# Mutating a nanobody against an SCP2 domain-containing protein

The target was an SCP2 domain-containing protein from Candidatus Marsarchaeota.

Target sequence: MSAFTRIYVTIWLILFVSQTSKLLFPSKEWAQAFTQELEHDQDFKKVASGWAWRVVVRITELPDELAKSFGSKSIGLMLDLLNSKCVECKLVSEKEAAKIPYKLTASYNVWLKVLKQELEPYQALVTGKINLRGDLPRITRFSDAALMIVRAMAKVGCSN

Starting nanobody, numbered sequentially along the chain: QVQLQESGGGLVQAGGSLRLSCAASGRTFGIIILGWFRQAPGTEREFVAAIFVGSGSTYYADSVKGRFTISIDKAKNTVYLQMNSLKPEDTAVYYCAALSVSDGSGSKTYWGQGTQVTVSS

Predicted complex (target, then binder):
């Protein structure tokens, strides 16, 4: 393969990746980009090894336009995790989100600040702007994973 | 309820070192993150360092990387901040923070009352 062909393919990939980082949050397309980001995250792979559980990113206080589109002021992004892979990542209703045992909850505006890198993921978690919920025997392991999830979300960003 | 007691603040010359301690008491079994924040007059409270209780992973603000080290003694529920190569810009009240999770209510952050660190030129 020639050096010219490798350069051309590299430029094509950079342009493609740049376009995918400008997705509306939350959306199906955003969720797919997040899944790819998480699967290539080496820090998350280390933390998630041996994991098999469900996590929901809960988004409350949706603005009127999104609330009308989803039929609710709140929605969840469900992550079905197995050995560092998100085997299913999808939008779920508030009723479905309430049943998922591991939860990261914040308002739409707080999530946007994180996605736009205006609020650092560490600070969001430690100051309580993102609420962390899970069962106590496992919550210590989940807290490391929660940070990696929020950092991966911030890497995906948004166009909102 | 979680109570946090900071100690070890004081006056130090630029280039010097201090070690802060924060002892956690009360319902400590739910604490998942311990950390330090600081606040200078007229500014917002800013993140300094954190340690995750389970993994021992540590994270630092860029302004303190390479100079400050956070560590934990899990048996004593005590977190430490070793501050080396101190600069006048490090002058602030330093607050210990604990992120705790309980069943039913989710995560909650507890704060200490703060300890003054003053770095003279």

All structures and changes in binding described here were predicted by computation, and none was measured.

## 1. F52→E

F52, in the binder's CDR2, packed against target residues S143, D144 and L147. Taken on its own, F52→E was predicted to disfavor binding, so the starting design remained the running best.

The glutamate touched and hydrogen-bonded to target Y122, but lay close to target D144. Despite gains elsewhere, binder S55 lost its bond to that aspartate, and binder F29 left target L136. Repulsion between two negative charges was the likely problem.

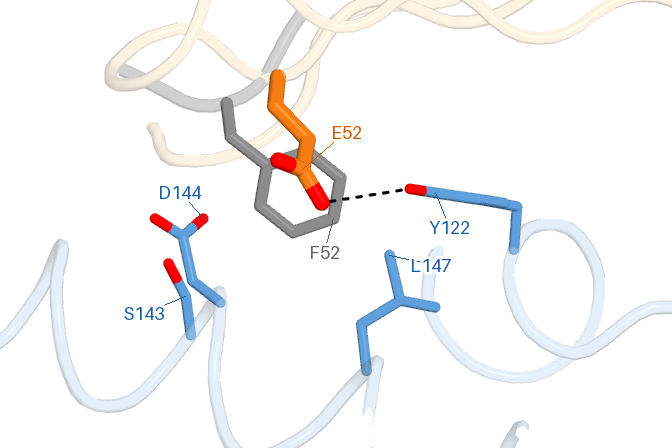
F52→E beside target Y122, S143, D144 and L147, with the old side chain gray, the new one orange and target residues blue. The close-ups each come from a single predicted structure, whose polar contacts are dashed; the discussion ignores those that don't recur across predictions.

## 2. S55→G + D103→E

Binder S55 in CDR2 hydrogen-bonded to target D144, while D103 in CDR3 only grazed target D135 and L136. The mutant's predicted grip on the target neither tightened nor loosened, and it was set aside.

Glycine bonded to target D144 through its backbone, perhaps making the serine hydroxyl dispensable. The longer glutamate rested against both target loop residues and bonded to the L136 backbone, with no net benefit for the pair.

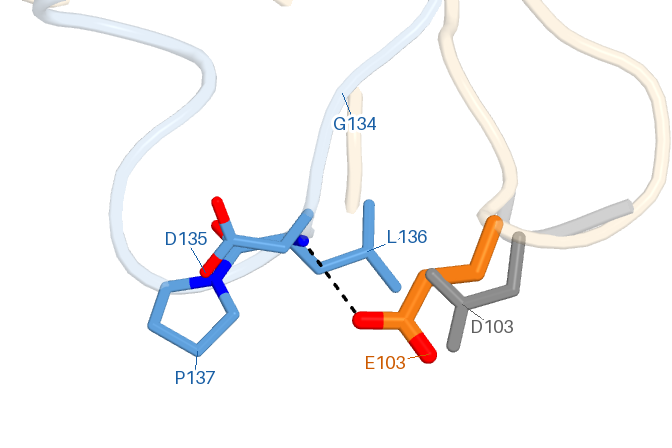
D103→E beside target loop residues G134 to P137.

## 3. Y59→D + L99→W

Y59 in CDR2 lay against target Y122 and L147, and L99 in CDR3 brushed target L125 and V126. The model indicated severely impaired binding, and the pair was dropped.

The mutant could not be placed reliably on the target. A charge beside hydrophobic residues or crowding by tryptophan could have been responsible, but the two mutations were not separated.

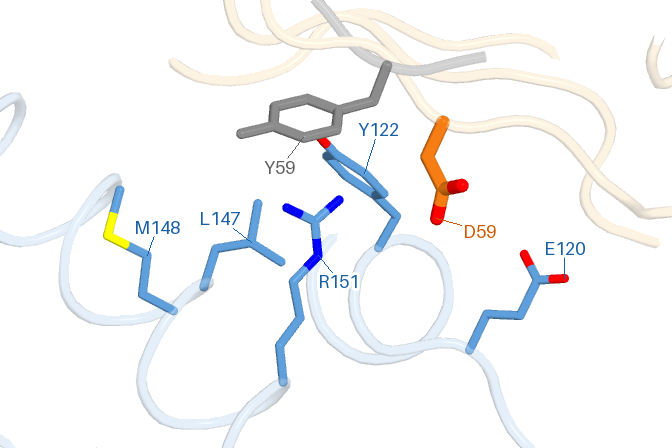
Y59→D with target E120, Y122, L147, M148 and R151.

## 4. S55→Q

Binder S55 offered a hydrogen bond to target D144. In this model, S55→Q left the nanobody no better or worse at binding, and serine stayed.

Glutamine reached the backbone of target R141, while binder S57 took up a bond to target D144. Binder R45 and T109 also gained contacts, with target Q123 and V126 respectively. One polar arrangement seemed to have replaced another of similar value.

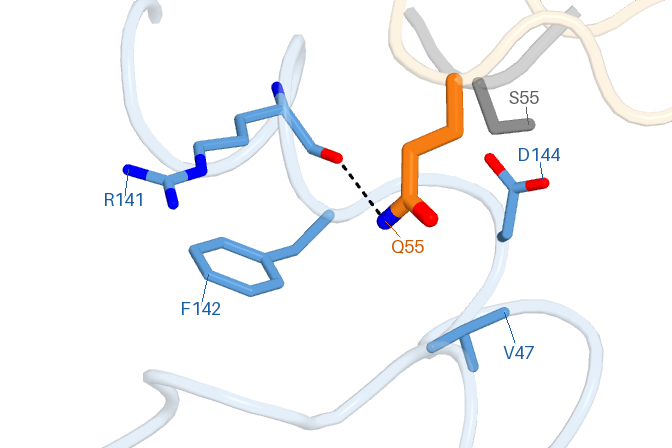
S55→Q among target V47, R141, F142 and D144.

## 5. Y59→L + S105→D

Binder Y59 touched target Y122 and L147, and S105 in CDR3 made a backbone hydrogen bond to target R133. The upshot was that the mutant was predicted to bind about as well as the running best, which stayed unchanged.

Leucine kept both of the tyrosine's partners, suggesting that the ring was not essential. The aspartate only skimmed target N131 and R133, while binder L99 and T109 gained packing against target L125 and V126 respectively.

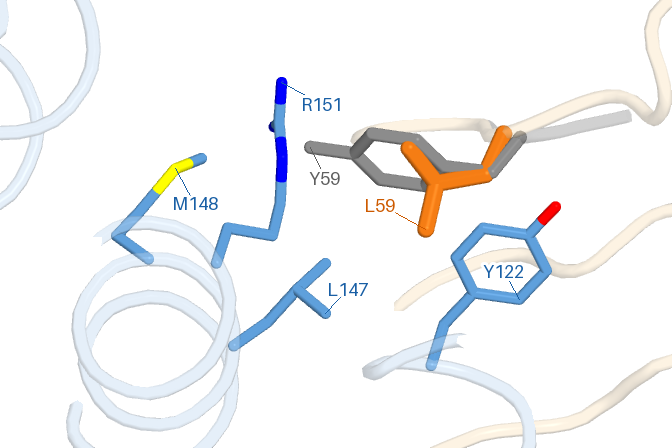
Y59→L with target Y122, L147, M148 and R151.

## 6. Y59→S

The same binder tyrosine, spanning target Y122 and L147, became a small polar residue. By itself, Y59→S appeared binding-neutral in the model and was not carried forward.

Serine retained only the contact with target Y122, to which binder S57 now made hydrogen bonds. These may have compensated for the lost packing. Position 59 apparently tolerated uncharged side chains of quite different sizes.

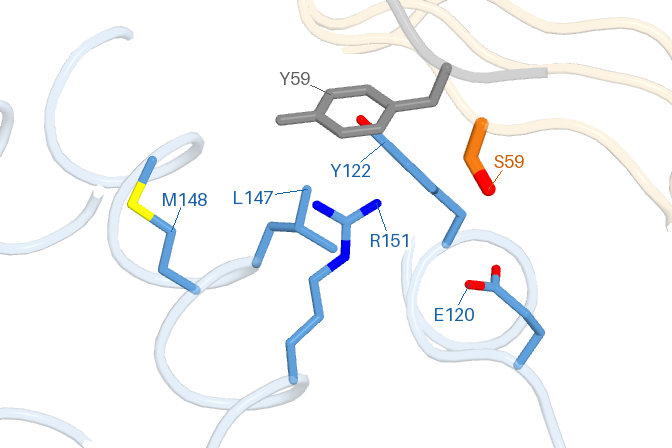
Y59→S near target E120, Y122 and L147.

## 7. L99→S + S107→D

Binder L99 lightly touched target L125 and V126. S107 in CDR3 lay along a target strand, hydrogen-bonding to N131 and L132 and packing against the latter. The mutant's computed grip loosened, and the pair was rejected.

The aspartate preserved the strand bonds and added another to target N131, while the new serine stayed marginal. Binder I32 and I33 gained packing, and binder F52 exchanged target D144 for L125. These contacts did not clearly explain the loss.

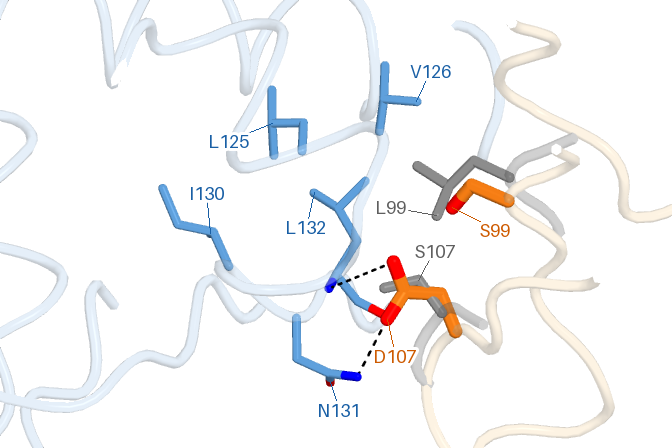
L99→S + S107→D with target L125, V126, N131 and L132.

## 8. V101→N + D103→F

In CDR3, V101 packed against target I139, and D103 sat at the fringe of target D135 and L136. The model returned essentially unaltered binding, so neither mutation was kept.

Asparagine still met target I139, and phenylalanine settled against target L136. Either both positions were permissive, or a hydrophobic gain at one offset a loss at the other.

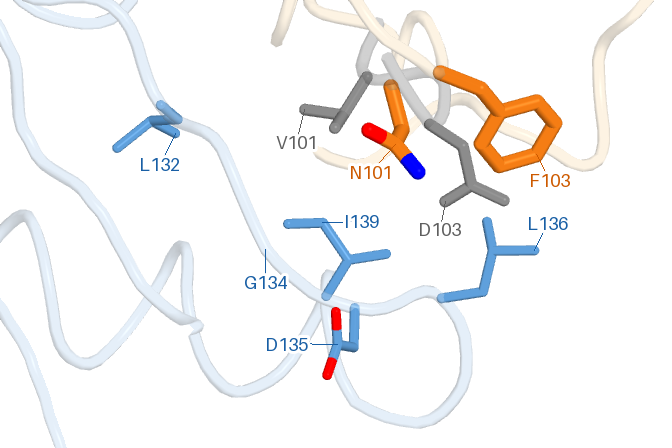
V101→N + D103→F near target D135, L136 and I139.

## 9. F52→Q

The ring of binder F52 lay against target S143, D144 and L147. As modelled, F52→Q made binding neither better nor worse, and phenylalanine remained.

Glutamine hydrogen-bonded to the target S143 backbone and to target D144, which it also packed against. These bonds plausibly made up for the missing ring. Glutamine resembles glutamate without the charge, which supported repulsion as the explanation for the first mutant.

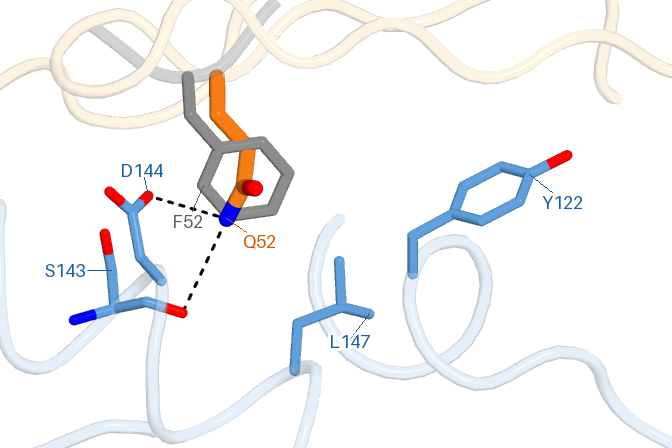
F52→Q beside target Y122, S143, D144 and L147.

## 10. F52→Y + V101→H

Binder F52 contacted target S143, D144 and L147, and binder V101 contacted target I139. Taken together, the mutations were predicted to disfavor binding and were discarded.

Tyrosine kept only target L147. Histidine retained target I139, reached R133 and G134, and bonded to the G134 backbone. The added hydroxyl may have shifted the ring at position 52, although the histidine could also have carried a cost.

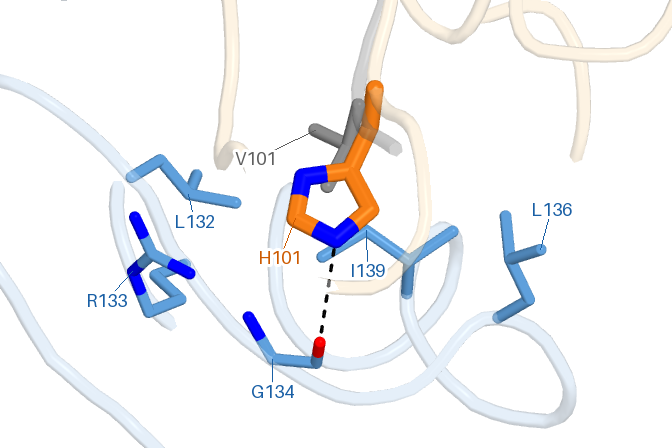
V101→H with target R133, G134, L136 and I139.

## 11. G106→P + T109→L

In CDR3, G106 made glancing contact with target N131, L132 and R133, while T109 hydrogen-bonded to the target V126 backbone. The predicted grip tightened, and this mutant became the running best.

Proline packed against target R133 and leucine against target T127. Binder framework residues F47 and A50 both gained contact with target V126. Proline may have stiffened the loop, and leucine's packing may have outweighed the lost hydrogen bond, but neither was tested alone.

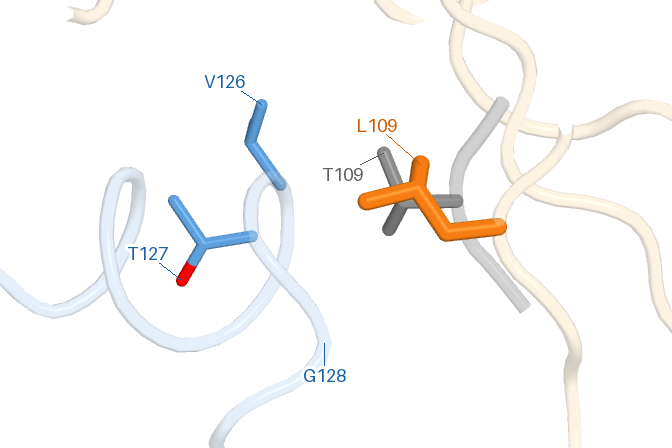
T109→L beside target V126, T127 and G128.

## 12. F52→S + L99→T

In the new running best, binder F52 rested on target S143 and L147, and binder L99 grazed target L125 and L132. The model's verdict was greatly impaired binding, so the pair was dropped.

No dependable bound arrangement emerged. Replacing two hydrophobic side chains with smaller polar ones may have removed both interface packing and support for the loops.

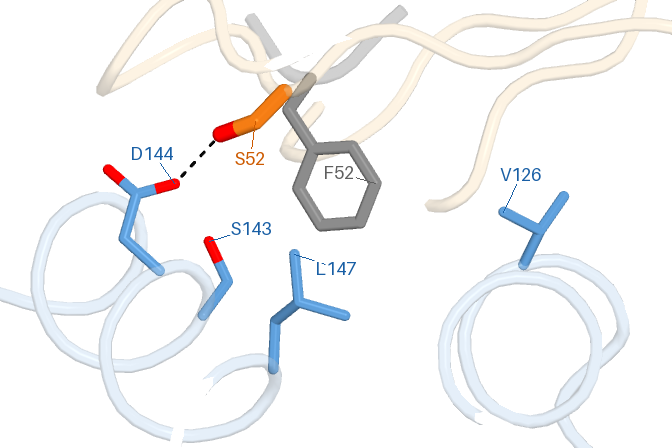
F52→S with target V126, S143, D144 and L147.

## 13. A50→G + S57→T

Binder A50, at the start of CDR2, touched target V126, whereas binder S57 had no consistent partner. In this model, the pair left the nanobody worse at binding, and the running best stood.

Neither new residue held a steady contact with the target. Losing the alanine methyl group against target V126 was a plausible cause, though an effect of either mutation on loop shape remained possible.

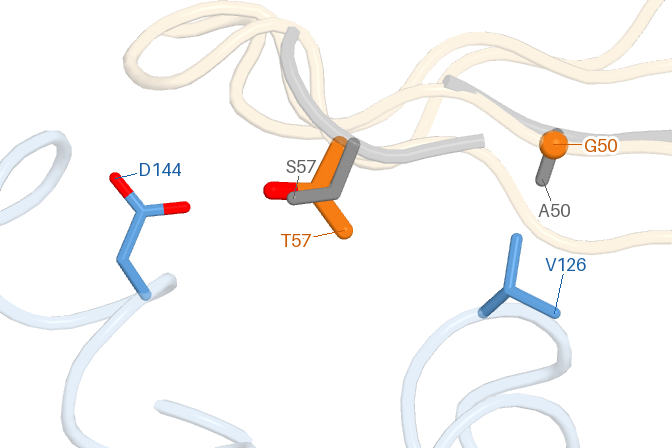
A50→G + S57→T with target V126 and D144.

## 14. L99→F + D103→E

Binder L99 scarcely met target L125 and L132, while binder D103 now packed against target L136 and bonded to its backbone. Put simply, this mutant was predicted to bind far worse, and it was rejected.

Its position on the target was too uncertain for contacts to be read. D103→E had been tolerated in an earlier pair and background, whereas every pair that altered L99 had lost ground. Suspicion therefore fell on position 99, where leucine may have supported the shape of CDR3.

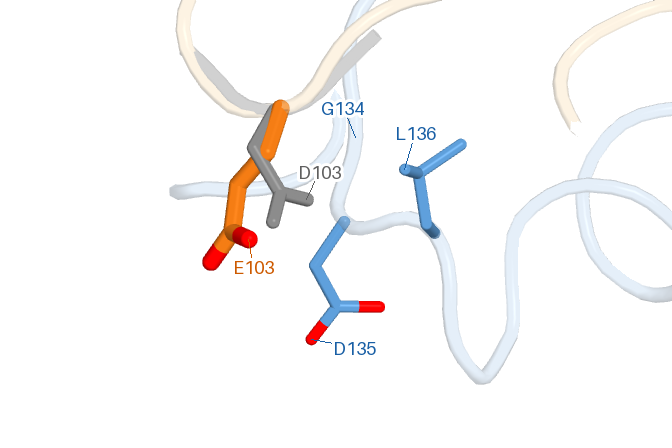
D103→E near target G134, D135 and L136.

## 15. S105→R

In the running best, binder S105 only brushed target L132 and R133. On its own, S105→R was predicted to favor binding, and it joined G106→P + T109→L in the running best.

Arginine touched the same residues just as lightly, so the contacts did not explain the gain. Longer-range attraction to target D135 was one untested possibility.

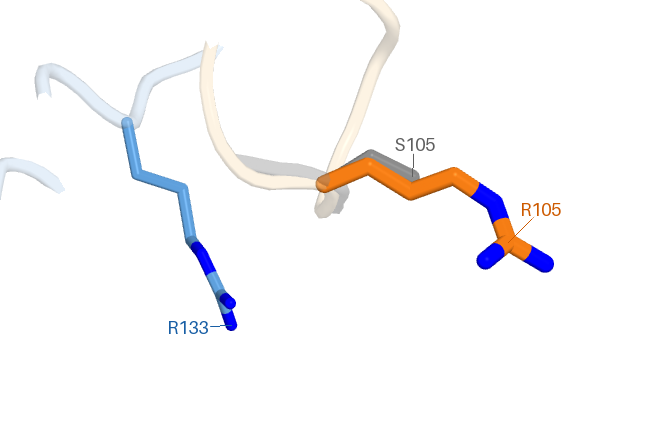
S105→R beside target R133.

## 16. F52→L

Binder F52 again lay against target S143, D144 and L147. With leucine there, the modelled grip loosened sharply, and phenylalanine was retained.

Leucine lost that packing and instead made a backbone hydrogen bond to target Y122, as did binder S57. Binder F47 lost target Y122, and binder Y59 moved from target L147 to E120. CDR2 seemed to have slipped, suggesting that hydrophobicity alone could replace neither the ring's fit nor glutamine's hydrogen bonds.

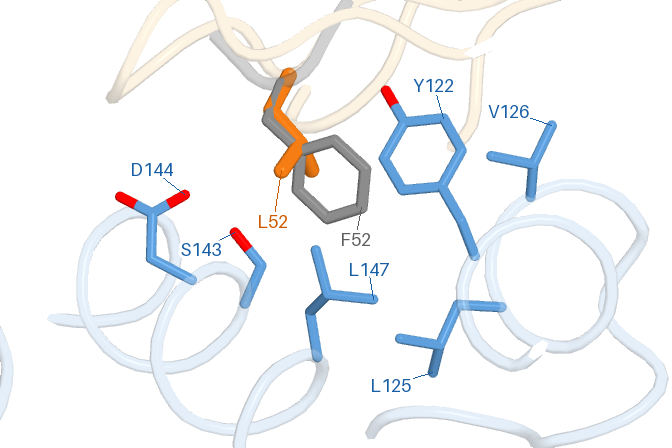
F52→L among target Y122, L125, S143, D144 and L147.

## 17. S55→L + D103→K

Binder S55 bonded to target D144 through both backbone and side chain. Binder D103 touched target L136 and bonded to its backbone. The model reported improved binding, and both mutations entered the running best.

Leucine kept the backbone bond and packed against target D144, while lysine kept only the packing with target L136. Binder V53 gained target T140, binder V101 gained target L136, and binder F52 exchanged target D144 for L125. Broader packing or a positive charge near target D135 may have helped, but their shares were unknown.

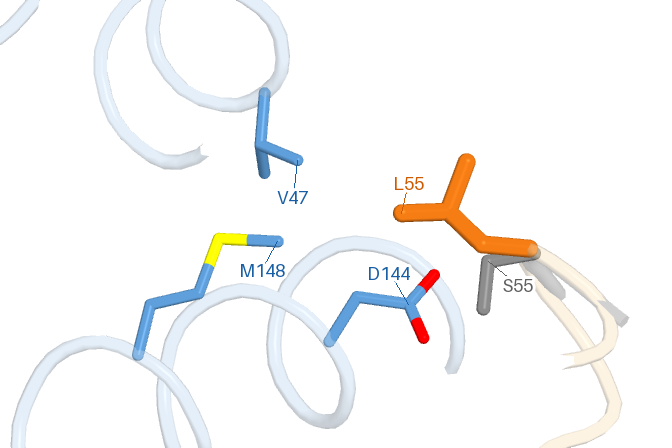
S55→L with target V47, D144 and M148.

## The final design and what the target wanted

The best design carried S55→L + D103→K + S105→R + G106→P + T109→L. It was predicted to bind far better than the start, with a confidently modelled interface.

Final sequence: QVQLQESGGGLVQAGGSLRLSCAASGRTFGIIILGWFRQAPGTEREFVAAIFVGLGSTYYADSVKGRFTISIDKAKNTVYLQMNSLKPEDTAVYYCAALSVSKGRPSKLYWGQGTQVTVSS

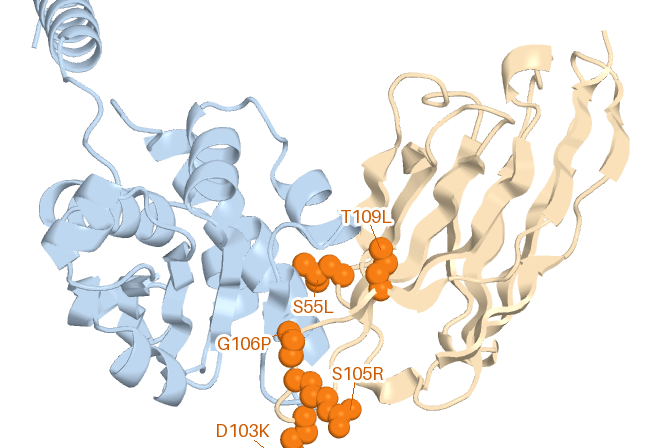
The final complex, with the target pale blue, the binder pale orange and side chains that differ from the start as orange spheres.

The predictions favored a largely hydrophobic binder face against the target's helices. Binder I33, F37, F47 and A50 gathered around target V126, binder I32 and V101 covered target I139, and binder F52 and Y59 met target L147. Binder S107 added backbone pairing with the target strand at L132. Several of these positions were never varied, so their importance was inferred from contacts alone.

On the binder, position 52 favored phenylalanine, with glutamine comparable in the starting background, while position 59 accepted tyrosine, leucine or serine. The predicted gains came with proline at 106 plus leucine at 109, leucine at 55 plus lysine at 103, and arginine at 105, the only gain traced to a single mutation.

The predictions argued against glutamate or leucine at binder position 52. Less directly, from paired mutations, they discouraged replacing binder L99, trimming A50, putting serine or tyrosine at 52, and placing aspartate at 59 or 107. Extra hydrogen bonds alone were a poor guide to better predicted binding.